# Substitutions in a nanobody against UPF0102 protein XD89_0222

The target is UPF0102 protein XD89_0222 from Chloroflexota.

Target sequence: MAHGYRKTLGDWGEQAASTYLEKLGYEIIARNFHTRHGELDLIAMKDKCLCFIEVKTRSNHAYGLGEEAITAKKLQAMLASIAVYLESLGNEAPIEWQIDAVIVEGYKGDPAPMILHFENIGEDAL

Starting nanobody, numbered sequentially along the chain: QVQLVETGGGLVQPGGSLRLSCTASGFDFRGAIMTWYRQAPGKQRELVAVIIVLFGKTNYTDSVRGRFTISRDNTKNMVYLQMNSLKPEDTAVYYCNVLDNDSWGQGTQVTVSS

The predicted pose of the binder on its target:
């Protein structure tokens, strides 16, 4: 089924992104955090900064890419979900947070996929 | 339907420069992640540069970092690739695309040779 392949590729891409981030000293806090506004792919922490990470996976084989974009509408949905997550933390001390994107290019099981990390992509949209 | 037209390729000596242009239509350009890929004969198409159009955030593969610059013009729905310090290894057909599209334009040939 085409749906099953895209989900499997996406799951691989998220794992590849998670592994990459952990090697850079990130702590993965949550994966696939669901709200009524959408899903946050990865939530990670590094240097007291909470990072909300959108993962985009591209196959370098003959198959097409997933249908994902980082639009203003997508960003607004992410901000709504981030607000839900931050509220769930309660009265914790304010922490710095940002939105990142990670693009993973390879194939399922690729031992050395290409990974491009875009830090703090939402800064100018505030 | 997505339409992508690449221009600006040509023959250049090692150390030279070229600026590639990509005219894009048929999708929401402002919300796109735009890319440049290249394909040398007998090799797989490889990612070169990426721009998140909304924010202007860019990234590059290691082989071109510091030599190539991707940019965009939101008013013309255009993406550019400024290629400096060109090497024979940069010889390829260059393609632009939006990240989630699996159809390609004809590309533009860049040849770096003495």
């Amino acid at each position: 089924m085409a749906h099953g392949y895209r989900k499997t590729l996406g799951d691989w891409g998220e794992q590849a992104a998670s592994t990459y981030l952990e090697k850079l000293g990130y702590e993965i806090i949550a994966r696939n955090f669901h709200t009524r506004h959408g899903e946050l792919d990865l939530i990670a922490m590094k240097d007291k900064c909470l990072c909300f990470i959108e993962v985009k996976t591209r196959s370098n084989h003959a198959y097409g890419l997933g249908e994902e974009a980082i639009t203003a509408k997508k960003l607004q949905a992410m901000l709504a979900s981030i607000a839900v997550y931050l509220e769930s933390l309660g009265n914790e001390a304010p922490i710095e947070w940002q939105i990142d994107a990670v693009i993973v290019e390879g194939y399922k099981g690729d031992p050395a996929p290409m990974i491009l990390h875009f830090e703090n992509i939402g800064e100018d949209a505030l | 339907q997505v339409q992508l037209v690449e221009t600006g390729g040509g023959l250049v000596q090692p150390g030279g420069s070229l600026r590639l242009s990509c005219t894009a239509s048929g999708f929401d350009f402002r919300g796109a992640i735009m890319t440049w890929y290249r394909q040398a004969p007998g090799k797989q198409r490889e990612l070169v540069a990426v721009i998140i159009v909304l924010f202007g955030k860019t990234n590059y593969t290691d082989s071109v970092r510091g030599r190539f610059t991707i940019s965009r013009d939101n008013t013309k729905n255009m993406v550019y690739l400024q290629m400096n310090s060109l090497k024979p290894e940069d010889t390829a057909v260059y393609y632009c695309n939006v990240l989630d599209n699996d159809s390609w334009g004809q590309g533009t040939q860049v040849t770096v040779s003495s």

Every structure and binding outcome here is computed rather than measured.

## R30F and N59M

Scoring of R30F with N59M places predicted binding below that of the starting design, which remains the running best. In the binder, Arg30 of CDR1 has no steady contact, while Asn59 of CDR2 rests against target Leu116 and Phe118 and hydrogen-bonds to the His117 backbone. The mutant cannot be placed reliably. Methionine cannot supply that bond, a plausible cause, though neither substitution is isolated.

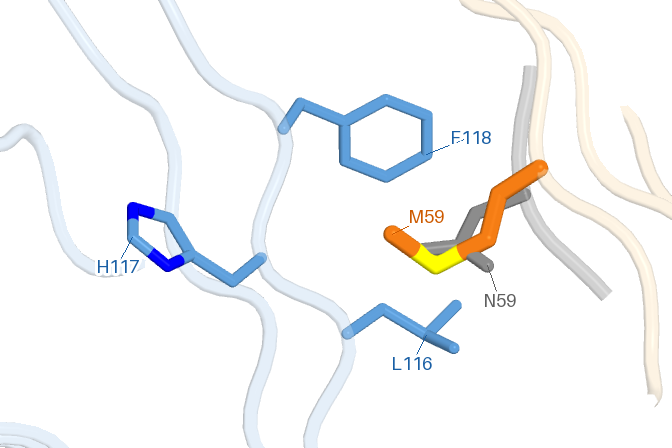
N59M with target Leu116, His117 and Phe118, showing the old side chain in gray, the new in orange and the target in blue. Each close-up shows one of several predicted models, with close polar atoms joined by dashes; the description keeps to bonds found in a majority of the models.

## L99F and D100G

The complex with the L99F/D100G variant is predicted to bind far more tightly, making this the running best. In CDR3, Phe99 keeps leucine's contacts with target Lys56, Arg58 and Ile103 and adds Thr57 and Glu68. Binder Asp100 lies against target Glu67, whereas glycine only grazes that loop. Binder Ile33 also gains target Lys56. Broader aromatic packing and removal of an acid beside an acid could both help.

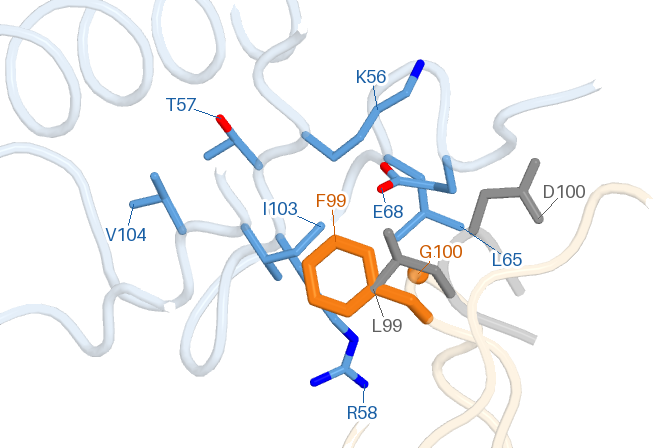
L99F and D100G with target Lys56, Thr57, Arg58, Glu68 and Ile103.

## V50W

V50W, when placed in the running best, shifts predicted binding very unfavorably. Val50 of CDR2 sits against target Leu116 and Phe118, and the mutant has no dependable bound arrangement. Tryptophan is probably too bulky for this spot.

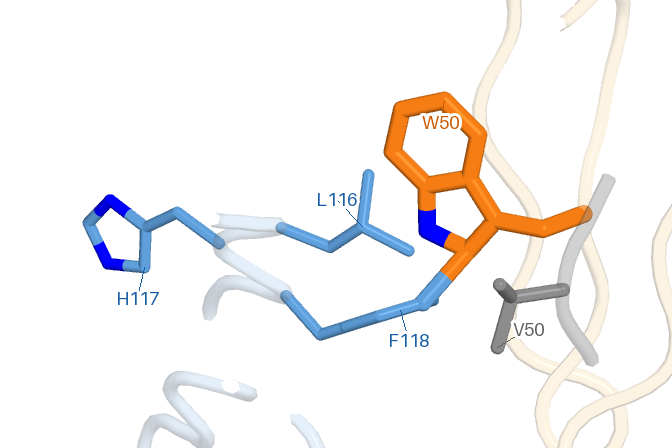
V50W beside target Leu116, His117 and Phe118.

## F99I

Computed scoring of F99I places it far below the running best. The binder's Phe99 spans target Lys56, Thr57, Arg58, Glu68 and Ile103, and with isoleucine no convincing complex emerges. Hydrophobicity alone seems insufficient: a flat ring may cover the long lysine and arginine side chains better than a branched group does.

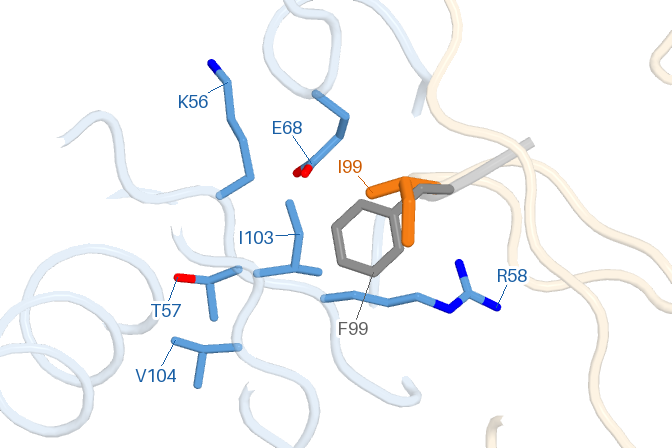
F99I among target Lys56, Arg58, Glu68 and Ile103.

## N59D and F99L

The N59D/F99L variant is expected to bind far less tightly than the running best. Its placement is uncertain, but both substitutions remove something. Aspartate lacks the amide donor that binder Asn59 can offer the target His117 backbone, and leucine gives up the ring lying against target Lys56 and Arg58. Either could be responsible.

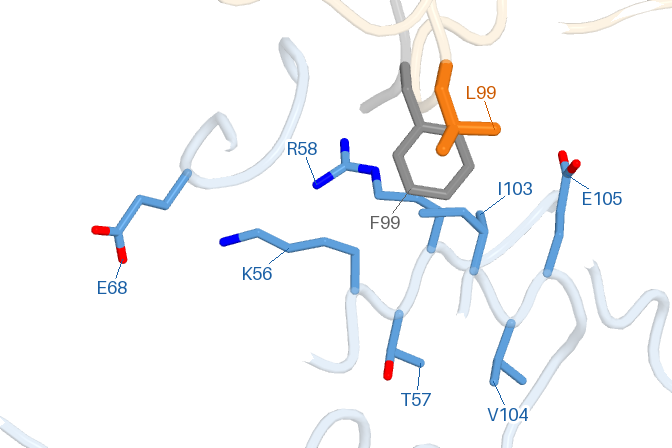
F99L with target Lys56, Arg58, Glu68 and Ile103.

## I52K and G100K

Placing I52K and G100K in the running best shifts modelled binding sharply for the worse. Ile52 of CDR2 touches target Ile70 and Phe118, while binder Gly100 skims target Arg58, Leu65 and Glu68. The mutant gives no trustworthy complex. One lysine may bury a charge on a hydrophobic patch, and the other may crowd the target loop.

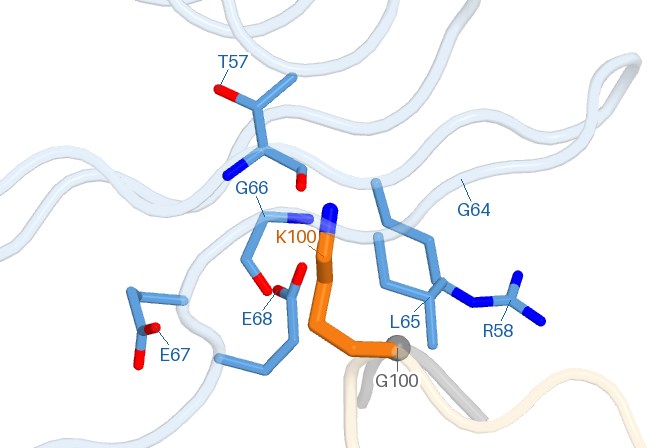
G100K laid onto the earlier design's pose, near target Arg58, Leu65, Glu67 and Glu68.

## G100N and D102E

Scoring of G100N with D102E places predicted binding about level with the running best, so neither is kept. Binder Asn100, like glycine, only brushes the target. Binder Glu102 reaches target Tyr63 and Gly64, where aspartate merely grazes Arg58. Binder Lys57 gains a salt bridge to target Glu123, but binder Ile33 loses target Lys56, so the changes may cancel.

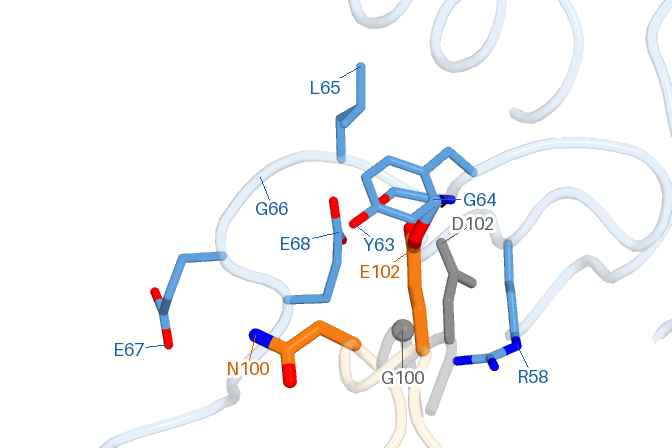
G100N and D102E with target Arg58, Tyr63, Gly64 and Glu67.

## I52M and F99H

The complex with the I52M/F99H variant is predicted to be far weaker than with the running best. No reliable geometry shows whether binder Met52 keeps target Ile70 and Phe118. Binder His99 is aromatic but smaller and more polar than phenylalanine, which may suit the surface around target Ile103 poorly. The effects cannot be separated.

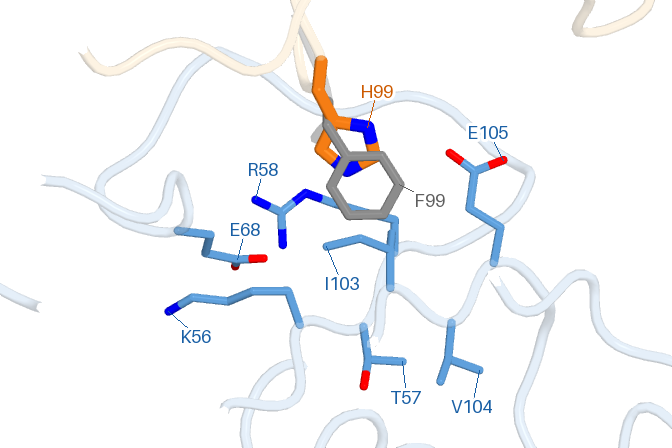
F99H among target Lys56, Arg58, Glu68 and Ile103.

## T58S and N101G

T58S and N101G, when placed in the running best, shift predicted binding very favorably, and both are carried forward. Binder residue 58 hardly touches target Phe118 in either form. Binder Gly101 loses the backbone hydrogen bond that Asn101 makes to target Arg58, so local contacts do not explain the gain.

Elsewhere, binder Ile33, Phe55 and Val98 pick up target Ala69, Ala125 and Glu67, respectively. A more flexible CDR3 may let the whole interface settle, though serine could also contribute.

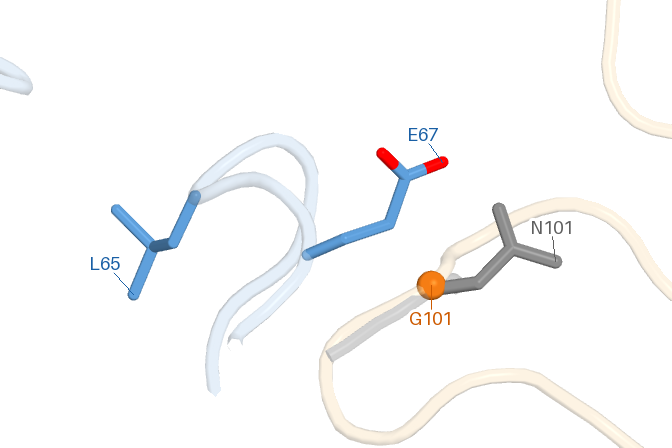
N101G near target Leu65 and Glu67.

## I52L

Computed scoring of I52L places it above the running best, which it replaces. Binder Leu52 keeps target Ile70 and Phe118 and adds Ile121. Moving the branch one carbon outward apparently fits this hydrophobic patch better without adding volume.

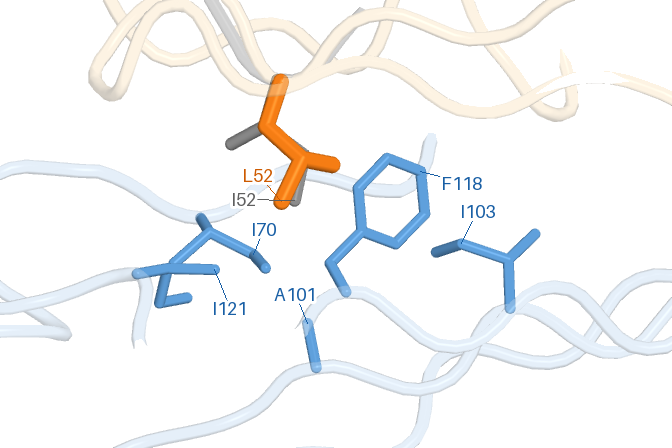
I52L with target Ile70, Phe118 and Ile121.

## L54V and G100E

The L54V/G100E variant is modelled as binding far less tightly than the running best. Binder Leu54 rests on target Thr71, which the shorter valine scarcely reaches. Binder Glu100 lies along target Leu65 to Glu67 and hydrogen-bonds to the Glu67 backbone, but sits near that residue's negative charge.

Despite new hydrogen bonds to target Arg58, binder Gly31 loses its backbone bond to target Ile70, and binder Ile33 loses target Glu68 and Ala69. The extra contacts seem to come at CDR1's expense.

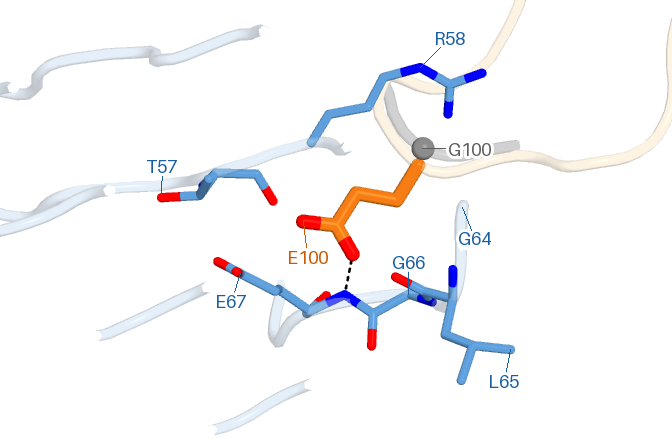
G100E beside target Arg58, Leu65, Gly66 and Glu67.

## I33K and L52I

Putting I33K and L52I into the running best shifts expected binding very unfavorably. Binder Ile33 nestles among target Lys56, Glu68, Ala69, Ile70 and Ile103, and the mutant finds no credible placement. Lysine would probably bury a positive charge near target Lys56, while L52I undoes the substitution that reaches target Ile121.

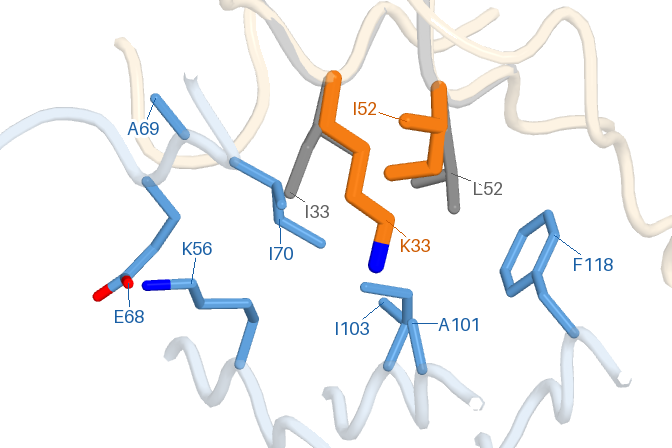
I33K and L52I laid onto the earlier design's pose, with target Lys56, Ile70, Ile103 and Phe118.

## V50I and G100L

Scoring of V50I with G100L places predicted binding far below the running best. Binder Ile50 adds target Ile103 to valine's contacts, and binder Leu100 presses on target Arg58, Gly66 and Glu68, where glycine makes little contact. Yet CDR1 again loses its bond to target Ile70 and its packing against Glu68 and Ala69. Added bulk at either site may lever it away.

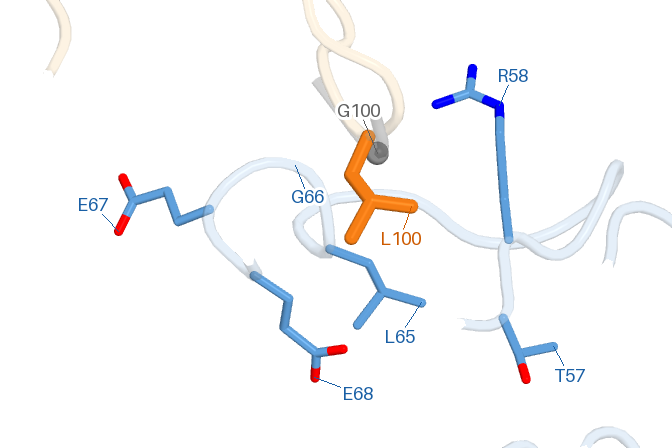
G100L beside target Arg58, Gly66 and Glu68.

## N59I and G100S

The complex with the N59I/G100S variant is computed to hold far less tightly than with the running best. Its bound geometry is unresolved. Isoleucine cannot reproduce binder Asn59's side-chain bond to the target His117 backbone, and serine may restrict CDR3 beside target Gly66 and Glu67.

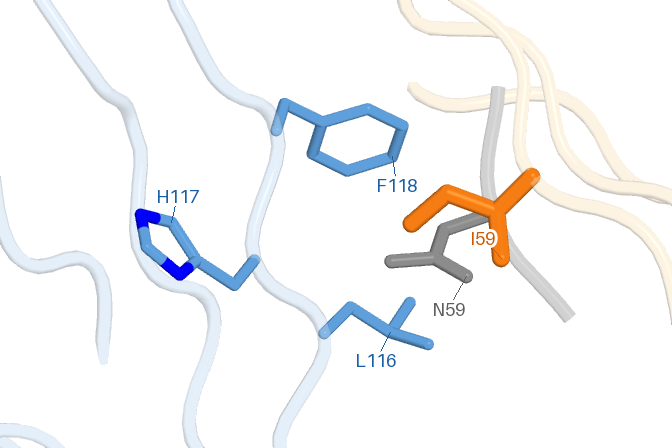
N59I with target Leu116, His117 and Phe118.

## S58N and N59Q

S58N and N59Q, when placed in the running best, shift predicted binding unfavorably. Binder residue 58 still only grazes target Phe118, and binder Gln59 retains target Leu116, Phe118 and the bond to His117. These contacts leave the decline unexplained, although binder Asp102 does lose its hydrogen bond to the target Gly64 backbone.

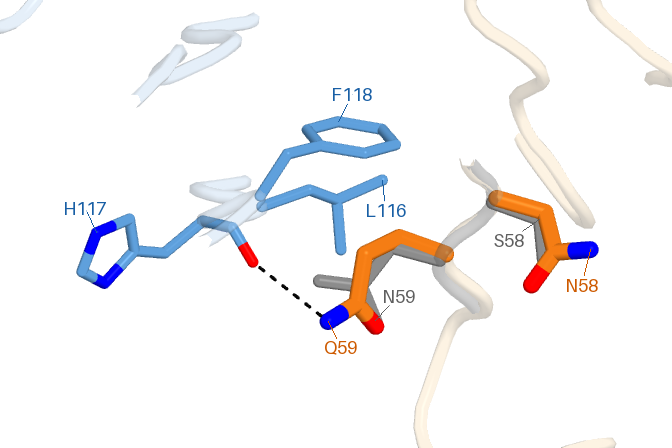
N59Q and S58N beside target Leu116, His117 and Phe118.

## L52I and S58T

Computed scoring of L52I with S58T places the pair far below the running best. Binder residue 52 loses target Ile121, and binder Ile33 loses target Glu68 and Ala69, though binder Gly101 gains a backbone bond to target Arg58. The drop exceeds the earlier gain from I52L, hinting that binder Ser58 matters, even though serine and threonine both just brush target Phe118.

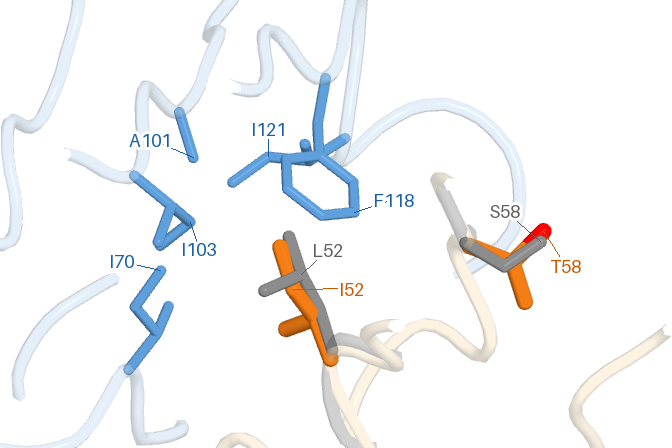
L52I and S58T with target Ile70, Phe118 and Ile121.

## G31N and F55K

The G31N/F55K variant is predicted to bind far less tightly than the running best. Binder Asn31 keeps the backbone bond to target Ile70, touches Thr71 and bonds to the Ala72 backbone. Binder Phe55 covers target Ile70, Leu75, Ile121, Gly122 and Ala125, but lysine retains only Ile121, which binder Leu52 loses. The lost hydrophobic packing probably outweighs the polar gains, including bonds from binder Lys57 to the target backbone at Glu119 and Asn120.

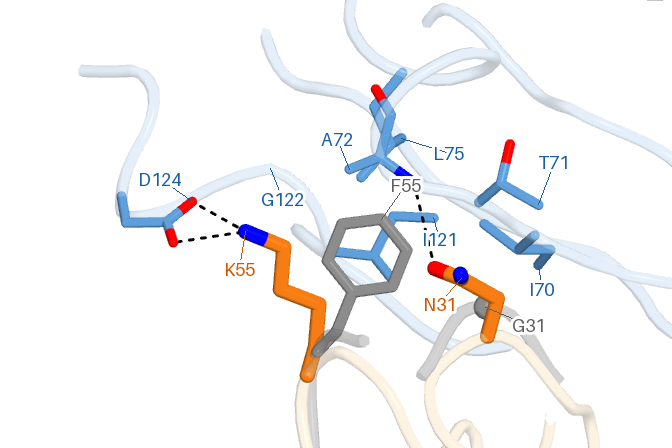
F55K and G31N among target Ile70, Thr71, Ala72, Leu75 and Ile121.

## N59W

N59W, when placed in the running best, shifts modelled binding very unfavorably. Binder Trp59 still lies against target Leu116 and Phe118 but lacks the bond to His117, and binder Ile33 loses target Lys56, Glu68 and Ala69. The large ring seems both to forfeit a polar anchor and to disturb how the binder sits.

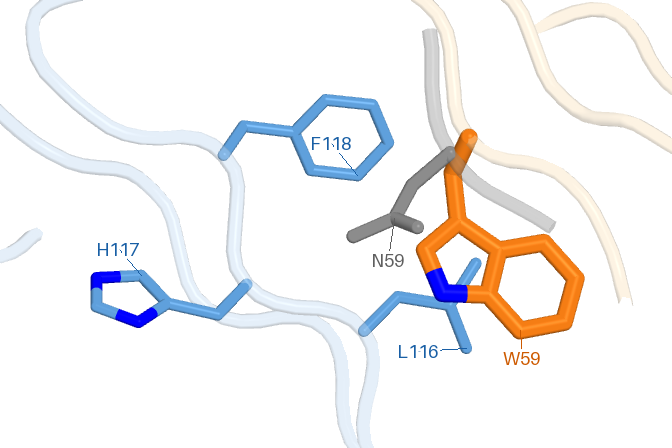
N59W beside target Leu116, His117 and Phe118.

## The overall best design and what the target wants

The overall best carries I52L, T58S, L99F, D100G and N101G. It has a confidently modelled interface and is predicted to bind far better than the start.

Final sequence: QVQLVETGGGLVQPGGSLRLSCTASGFDFRGAIMTWYRQAPGKQRELVAVILVLFGKSNYTDSVRGRFTISRDNTKNMVYLQMNSLKPEDTAVYYCNVFGGDSWGQGTQVTVSS

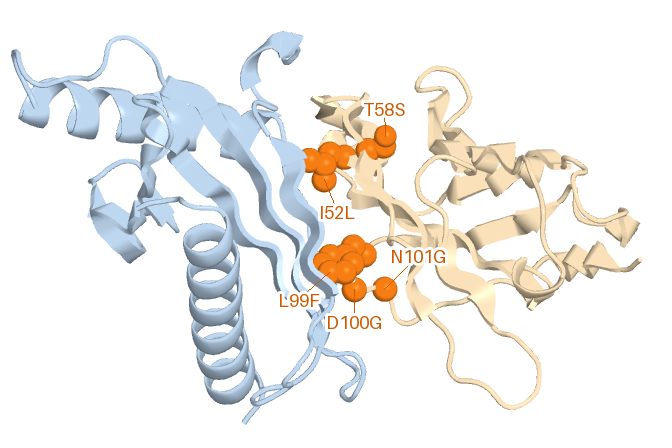
The whole final complex, with the target pale blue, the binder pale orange and side chains that differ from the start as orange spheres.

The predictions favor closely fitted hydrophobic side chains on the binder: Val50 against target Leu116 and Phe118, Leu52 and Phe55 around target Ile70 and Ile121, and Ile33 and Phe99 against target Lys56, Glu68 and Ile103. Single substitutions support valine over tryptophan at 50, leucine over isoleucine at 52 and phenylalanine over isoleucine at 99.

They also favor binder Asn59 as a polar anchor to the target His117 backbone. Binder Gly31, Tyr37 and Asp102 hydrogen-bond to target Ile70, Glu105 and Gly64, respectively, and binder Lys57 forms a salt bridge with target Asp124. Small residues are favored at binder positions 58, 100 and 101, although that evidence comes from paired substitutions and Asn100 is tolerated alongside Glu102.

The predictions disfavor mutants that put lysine into the hydrophobic contacts, replace binder Asn59 or Phe99, or carry a long side chain at position 100. They also repeatedly disfavor new contacts that come with the loss of CDR1's hold on target Glu68 to Ile70.